Interviewer: A tryptophan on a strand of the target, a Clostridium N-acetylmuramoyl-L-alanine amidase, lies against helix 2 of our 63-residue minibinder.

The target sequence is: MKNIDEQFISYNRAVRSYIPVYIVIHDTGDPGASAQNEHDYFAGGNRNASADFFIDSDSIIQIIDTDTYYSWHCGDGKGEYGITNSNSLGIEMCLEADGKPSEDTVMNTVDLTRYLMNKYDIGINNVVRHYDASRKICPNSFCDNNWSRWYDFKDKLCSFTIRGEWRLENNKWWYKHEDGSCTRNGWEKINGSWYLFDGDGWMLYNWKKSGGKWYYLGNLEDGSMKSGWLLQNNNWYYLGDEGDGAMKTDWQKIDGEWYYFNNEGIMQTGWIKYNDKDYCLYSNGAMIRNCELYGYRFMEDGMAIKI

The starting binder is: MTLKEIIQKLLESGEITEKQYKAAMKLAEEYGKATDEDVKKMEEYLENKLYENLFSLLAKVIN

Backbone model:
């Protein structure tokens, strides 16, 4: 990892009352600007915005003393997501002239993020996008193809294995690391599976909300994050692809077919109305399209017209 | 029939997709706890095309 160049500023910060429990990834939106350019801008006066770190291909610059202060990088999400300036660290990837971070910038960001995860005891599922904190599309350079580059970034963060062992105490599981530590208030990948731990380090199970999203963690004896299709209480759910786990709602394209999930994540079948148009979903949930059935013509986009 | 054979029949009848089938089979292998009575009820539901009842009982025995 490159050395962290500490260049602390006197503007665009506030005194921290909480330890950081999230790391929020951004890009600067400033094609061609270096990490030093970004530092100089925020050092030069009140901007009503900032970040804790700026990263380019050559450097990692820390502009806020994160043990004492927090930056103004993501706001408070109107209280909806539990991720705020005051409980998080803001990391900004600088952009090349083409509006994308270089591969060196991305790898320097991976290295810094892993360092901060260890320093602040922050688990992988608490490394999030600005999008997770407020629904702003940021880092915009990672959003294409359903955030595929974001999930690649997350995979790079968890490429190492921490040795440890599971312990059972009073019908509660916890994972003791080789150094005697354990994960608290966050996610950890253990032997190929994701687990969520509470503030005391106990393994969580069943449905849990984390970072504004719902996850299913199996039963008391399991705890591992589920992905893909889930059948529960006569209802189908979709928990994203492998490594995702977040319960899906609304229209989802899965293996070339469209499905609709209500606000509770329940796959719909039969007739539905969406934006004043009629659609029909097969009993397996796939949207009917490009055919005539039940006295209707179903268009390419699934809209039904009575014939 | 067995629990796995019932899940196979749901795939063959188009009531689930290939990926839904694979998900249900994996859960049946890991957590399957259907009694002979449960399987017999599911067979009856399958024969009578009572799929809502079938999915409810199936979900109970594989979770």
């Amino acid at each position: 990892m490159k050395n962290i160049d500490e260049q602390f500023i006197s503007y665009n910060r506030a005194v921290r009352s909480y330890i950081p429990v999230y790391i929020v990834i951004h890009d600067t939106g400033d094609p061609g600007a270096s990490a030093q350019n970004e530092h100089d801008y925020f050092a030069g006066g009140n901007r009503n915005a900032s970040a804790d770190f700026f990263i380019d291909s050559d450097s990692i610059i820390q502009i806020i003393d994160t043990d004492t202060y927090y930056s103004w990088h993501c706001g408070d999400g109107k209280g909806e997501y539990g991720i705020t300036n005051s409980n998080s660290l803001g990391i900004e990837m600088c952009l090349e002239a083409d509006g994308k971070p270089s591969e060196d910038t991305v790898m320097n960001t991976v290295d810094l993020t892993r360092y901060l995860m260890n320093k602040y005891d922050i688990g992988i599922n608490n490394v999030v996008r600005h999008y997770d904190a407020s629904r702003k599309i940021c880092p915009n350079s990672f959003c294409d193809n359903n955030w595929s580059r974001w999930y690649d970034f997350k995979d790079k963060l968890c490429s190492f294995t921490i040795r440890g062992e599971w312990r059972l105490e009073n019908n509660k599981w916890w994972y003791k690391h080789e150094d005697g530590s354990c994960t608290r208030n966050g996610w950890e990948k253990i032997n190929g599976s994701w687990y969520l731990f509470d503030g005391d380090g106990w393994m969580l199970y069943n449905w849990k909300k984390s970072g504004g999203k719902w996850y299913y963690l199996g039963n008391l004896e399991d705890g591992s994050m589920k992905s893909g299709w889930l059948l529960q209480n006569n209802n189908w759910y979709y928990l994203g692809d492998e490594g995702d786990g977040a319960m899906k709602t609304d229209w989802q394209k899965i293996d070339g077919e469209w499905y609709y999930f209500n606000n509770e994540g329940i796959m719909q079948t039969g007739w539905i109305k969406y934006n004043d148009k009629d659609y029909c979903l097969y009993s397996n949930g796939a949207m009917i399209r490009n055919c005539e059935l039940y006295g209707y013509r179903f268009m390419e986009d699934g809209m039904a017209i009575k014939i | 029939m067995t629990l796995k054979e019932i899940i196979q029949k749901l795939l063959e009848s188009g009531e689930i997709t290939e990926k839904q089938y694979k998900a249900a089979m994996k859960l049946a292998e890991e957590y399957g706890k259907a009694t002979d009575e449960d399987v017999k009820k599911m067979e009856e539901y399958l024969e009578n095309k009572l799929y809502e009842n079938l999915f409810s009982l199936l979900a109970k025995v594989i979770n």

How should we read the comparisons?

Designer: Every structure and binding outcome here is predicted, and none is measured. Swaps are made in the parent sequence, the best binder so far. Residues numbered above 200 belong to the target.

Interviewer: Take Ile16Trp/Thr17His/Tyr31Ala. The binder's loop residues Ile16 and Thr17 rest on target Trp236 and Asn284, respectively, and Tyr31 in helix 2 hydrogen-bonds to Asp222. Good idea or bad idea?

Designer: Bad idea; predicted binding drops. No reliable bound arrangement emerges, and this round alone cannot divide the blame.

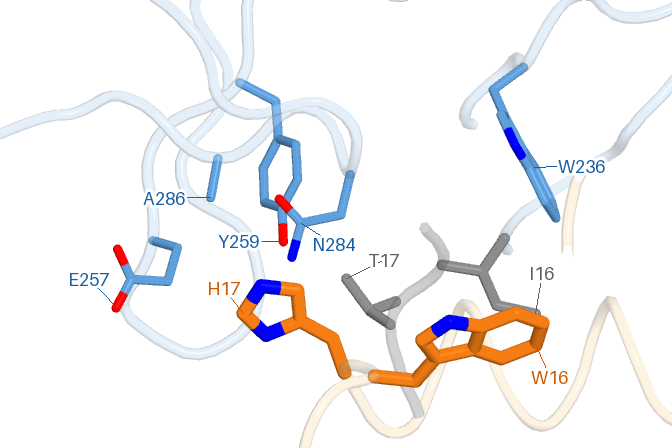
Ile16Trp and Thr17His near target Trp236 and Asn284, with old side chains gray, new ones orange and target residues blue. The close-ups each come from a single predicted structure, whose polar contacts are dashed; only those that persist from model to model count as bonds in the text.

Interviewer: Leu27, in helix 2, has no consistent target contact. Is the Leu27Gln variant a stronger binder than the parent sequence?

Designer: No, about equivalent in the prediction, so it is not kept. Gln27 hydrogen-bonds to the target's Leu231 backbone, but the binder shifts. Tyr45 meets Asn234, while Tyr31 loses Asp222, and Leu58 and Ala59 leave Leu231. Gains and losses may cancel.

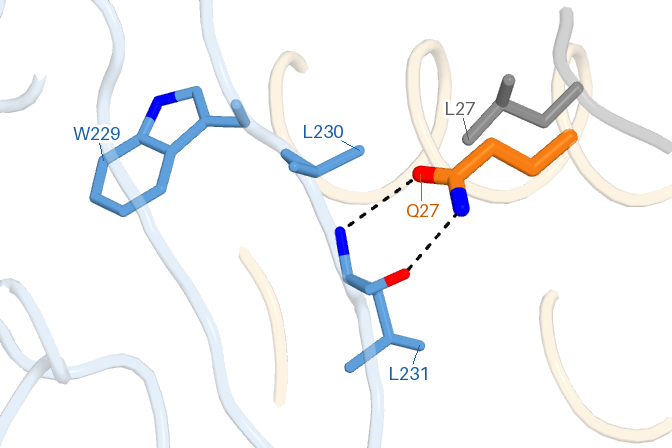
Leu27Gln beside target Trp229, Leu230 and Leu231.

Interviewer: In the binder's loops, Glu15 hydrogen-bonds to target Ser283, and Asn63 to the Leu231 backbone. Describe the change from Glu15Asn/Asn63Tyr.

Designer: Predicted affinity falls, and the binder's placement becomes uncertain. A shorter side chain at 15 or a bulky ring at 63 could each cost a hydrogen bond.

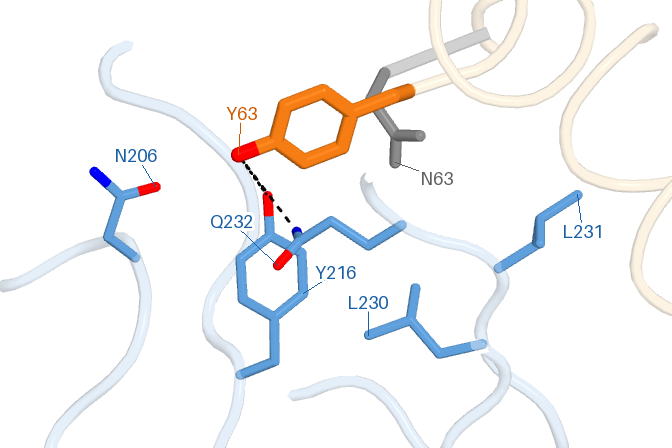
Asn63Tyr with target Tyr216, Leu231 and Gln232.

Interviewer: Loop residue Gly14 only grazes target Ser283 and Asn284. Frankly, is Gly14Gln bad news for binding?

Designer: No, the prediction is neutral, and the parent sequence stays. Gln14 brushes the same residues, so its side chain seems to add little.

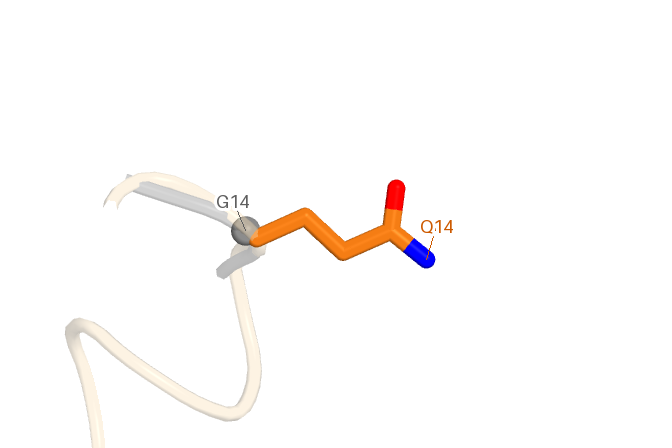
Gly14Gln, with no target residue near enough to draw.

Interviewer: Ala59, in helix 4, sits against target Leu231 and Gln232. Is Ala59Gln an upgrade?

Designer: No, a predicted downgrade, with no dependable model of the complex. Alanine's methyl group probably fits a space too tight for glutamine.

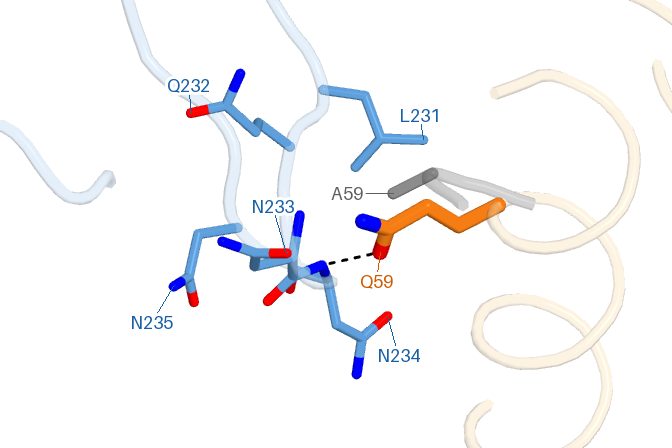
Ala59Gln alongside the target stretch from Leu231 to Asn235.

Interviewer: Lys19, in helix 2, lies against target Asp255 and forms a salt bridge with it. Is Lys19His a good idea or a bad one?

Designer: A bad one; computed binding drops, and the binder finds no clear position. Histidine is shorter and mostly uncharged, so it may give up the salt bridge without supplying a well-placed substitute.

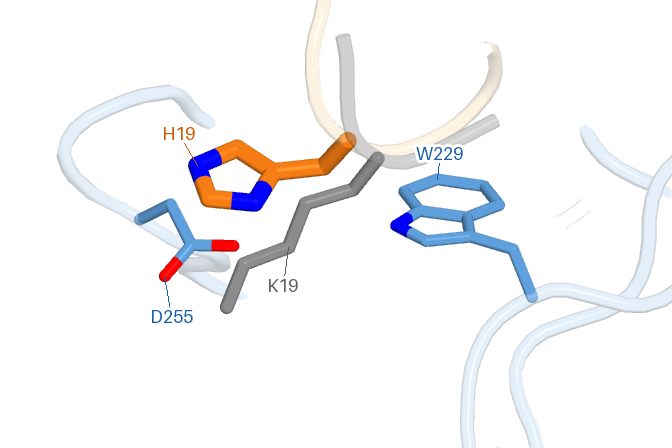
Lys19His near target Trp229 and Asp255.

Interviewer: Now Tyr31Ala alone, at the tyrosine that hydrogen-bonds to target Asp222. Is this variant stronger than the parent sequence?

Designer: No, it is predicted to be weaker, with no trustworthy placement. Alanine has neither the reach nor the hydroxyl for that bond, which may also explain part of the first round.

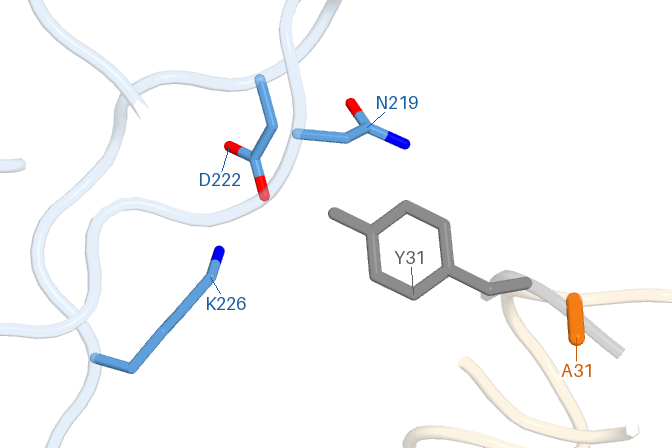
Tyr31Ala with target Asn219, Asp222 and Lys226.

Interviewer: Lys19Ser/Gln20Arg/Leu27Gln falls entirely in helix 2. Lys19 pairs with target Asp255, Leu27 has no steady partner, and Gln20 lies on Trp229 and Trp236 while hydrogen-bonding to the Asn284 backbone. How does affinity change?

Designer: Predicted affinity rises sharply, and this becomes the parent sequence. Ser19 hydrogen-bonds to Trp229 and Asp255, Arg20 keeps glutamine's contacts and adds Met267, and Gln27 bonds to the Leu231 backbone. Binder Ile62 gains contact with Leu231 and Asn63 with Gln232, while Glu15 loses Ser283 and Thr17 loses Asn284. Serine's hydroxyl can both donate and accept hydrogen bonds, which may suit a neighboring carboxylate and indole, but no swap can take sole credit.

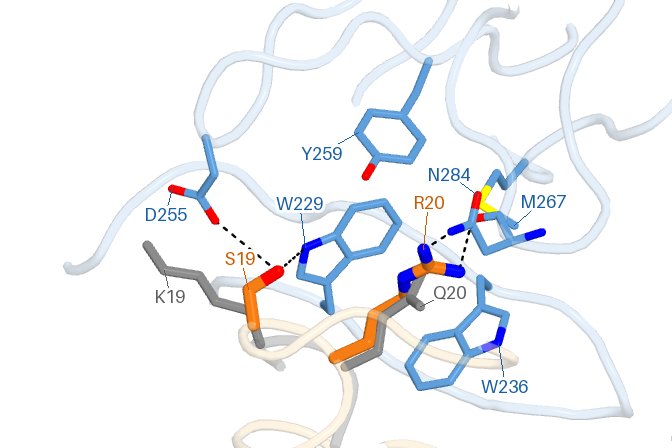
Lys19Ser and Gln20Arg among target Trp229, Trp236, Asp255, Met267 and Asn284.

Interviewer: Glu30, in helix 2, forms a salt bridge with target Lys226 but sits near the like-charged Asp222. Ser56, in helix 4, touches Asn234. Is Glu30Asp/Ser56Gln bad news?

Designer: No, good news: modelled binding rises, and both swaps carry forward. Asp30 makes no lasting target contact, and Gln56 still rests on Asn234. Relief from repulsion may outweigh the lost salt bridge, or the longer glutamine may fit better.

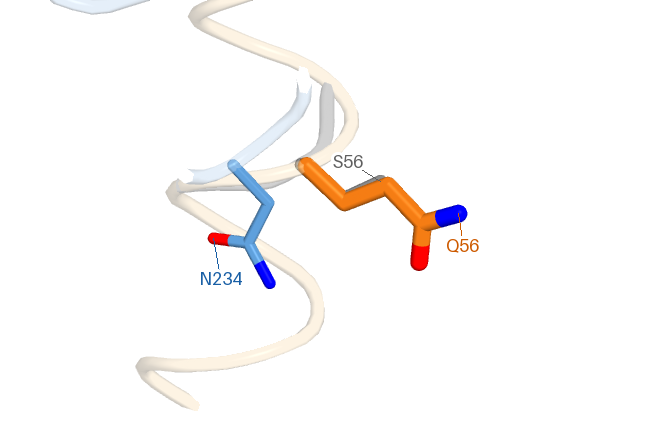
Ser56Gln beside target Asn234.

Interviewer: Arg20 touches target Trp229, Trp236 and Met267 and bonds to the Asn284 backbone. Ala24, on the same helix, just skims Trp236. Is Arg20Ala/Ala24Thr an upgrade?

Designer: No, a large predicted downgrade, without a convincing complex. Alanine probably leaves the tryptophans uncovered, though branched threonine might also crowd Trp236.

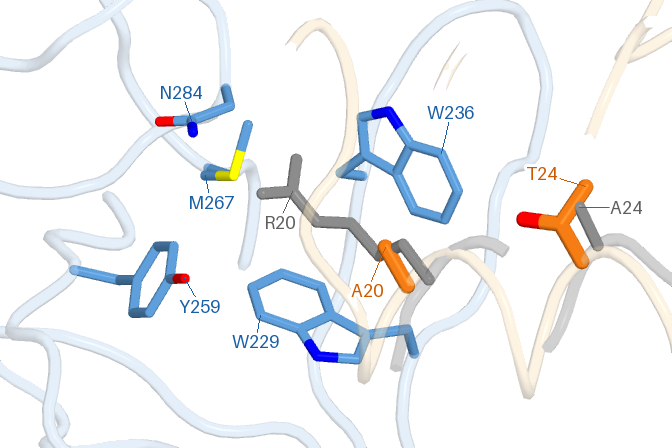
Arg20Ala and Ala24Thr near target Trp229, Trp236 and Met267.

Interviewer: Arg20Gln replaces that same arginine, lying over the tryptophans and Met267, with the starting residue. Good idea or bad?

Designer: Good idea; expected affinity rises, and the parent sequence takes Gln20. It gives up Met267 but keeps both tryptophans and the backbone bond. Binder Glu15 regains Ser283, Thr17 regains Asn284, and Phe55 settles on Leu231. The smaller side chain may let the nearby loop sit better. This suggests that the earlier triple swap gained despite its arginine.

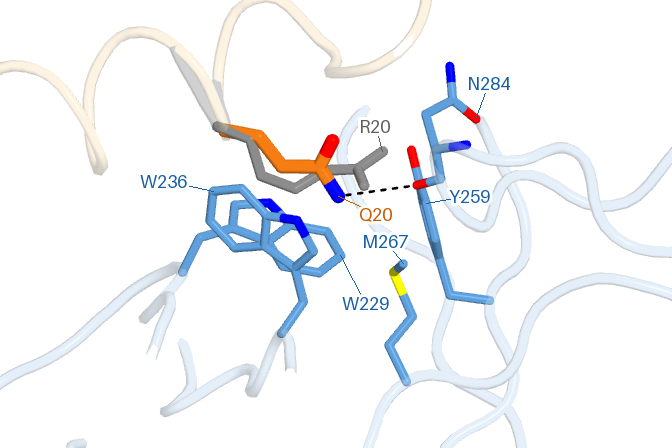
Arg20Gln with target Trp229, Trp236, Met267 and Asn284.

Interviewer: Ser19 bonds to target Trp229 and Asp255, Tyr31 now bonds to both Asp222 and Lys226, and Glu52 in helix 4 hardly reaches Asn234. Is Ser19Glu/Tyr31Met/Glu52Tyr a stronger binder?

Designer: No, it is predicted to be far weaker. Glu19 puts a negative charge beside Asp255, and Met31 merely brushes Asn219. Tyr52 does lie against Asn234, but repulsion and lost hydrogen bonds probably outweigh that.

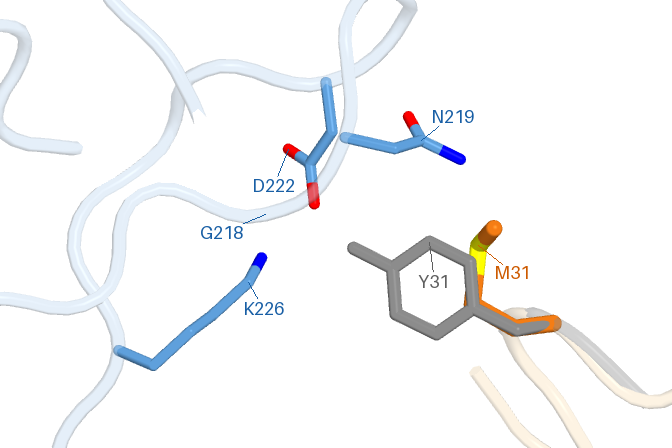
Tyr31Met near target Asn219, Asp222 and Lys226.

Interviewer: Gln20 contacts the target's Trp229, Trp236 and Asn284, and Ala23, a helical turn away, rests on Trp229. Describe the effect of Gln20Arg/Ala23Ser.

Designer: Predicted affinity falls. Arg20 adds Met267, and Ser23 stays on Trp229 while bonding to its backbone. However, Glu15 and Thr17 lose their partners again, and Tyr31 touches Lys226 without bonding to it. Arginine is the likely suspect, given its direct comparison with glutamine, while serine's own effect is unresolved.

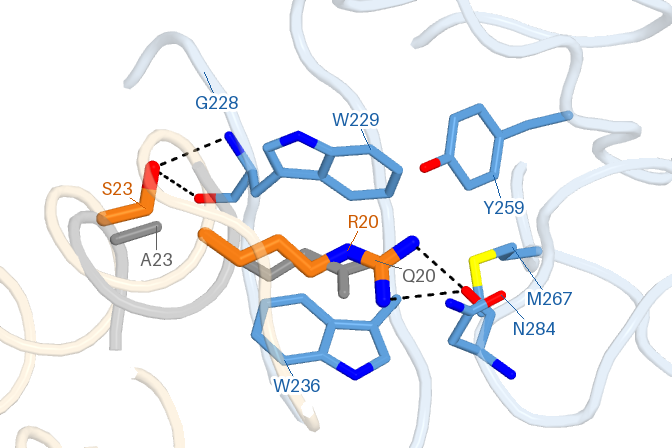
Gln20Arg and Ala23Ser beside target Trp229, Trp236 and Met267.

Interviewer: Asn63, at the binder's tail, bonds to the target's Leu231 backbone and leans on Gln232. Is Asn63Gln an upgrade?

Designer: No, a steep downgrade in predicted binding. Gln63 holds no stable contact. Tyr31 also loses its bond to Lys226, Phe55 leaves Leu231, and Ala59 leaves Gln232. One extra methylene may misplace the amide and loosen helix 4.

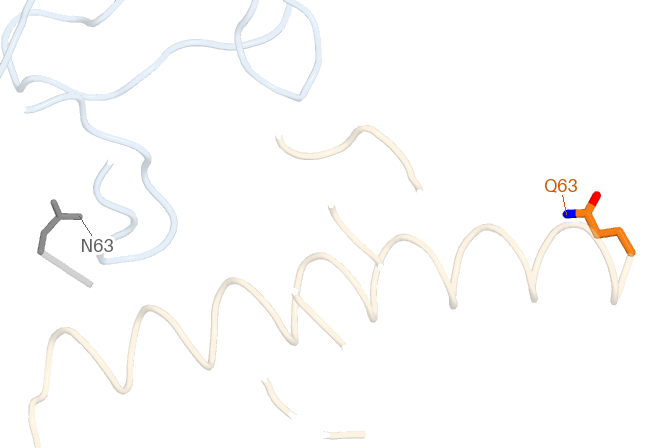
Asn63Gln, with the old binder overlaid on the new pose and no target residue near enough to draw.

Interviewer: Which design comes out best overall?

Designer: The one carrying Lys19Ser/Leu27Gln/Glu30Asp/Ser56Gln, with Gln20 as in the start. It is predicted to bind far better than the starting binder, through a confidently modelled interface.

Its sequence is: MTLKEIIQKLLESGEITESQYKAAMKQAEDYGKATDEDVKKMEEYLENKLYENLFQLLAKVIN

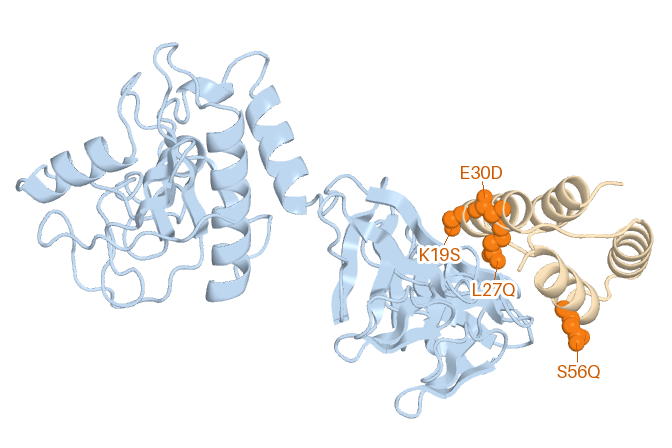
The final complex, with the target pale blue, the binder pale orange and side chains that differ from the start as orange spheres.

Interviewer: So what does this target want from a binder?

Designer: The predictions favor a helix across target Trp229 and Trp236, with glutamine rather than arginine at binder position 20 and alanine retained at 23. The best combination has a small hydroxyl at 19 for Trp229 and Asp255, an amide at 27 for the Leu231 backbone, and tyrosine at 31 for Asp222 and Lys226. Asp30 and Gln56 are favored as a pair.

On one flank, binder Glu15, Ile16 and Thr17 meet Ser283, Trp236 and Asn284. On the other, Phe55, Leu58 and a small Ala59 give Leu231 nonpolar cover, while Asn63 bonds to its backbone.

The predictions argue against histidine at 19, alanine at 31, and glutamine at 59 or 63. Negative charge at 19 and a truncated side chain at 20 also look worth avoiding, although that evidence comes only from combined swaps.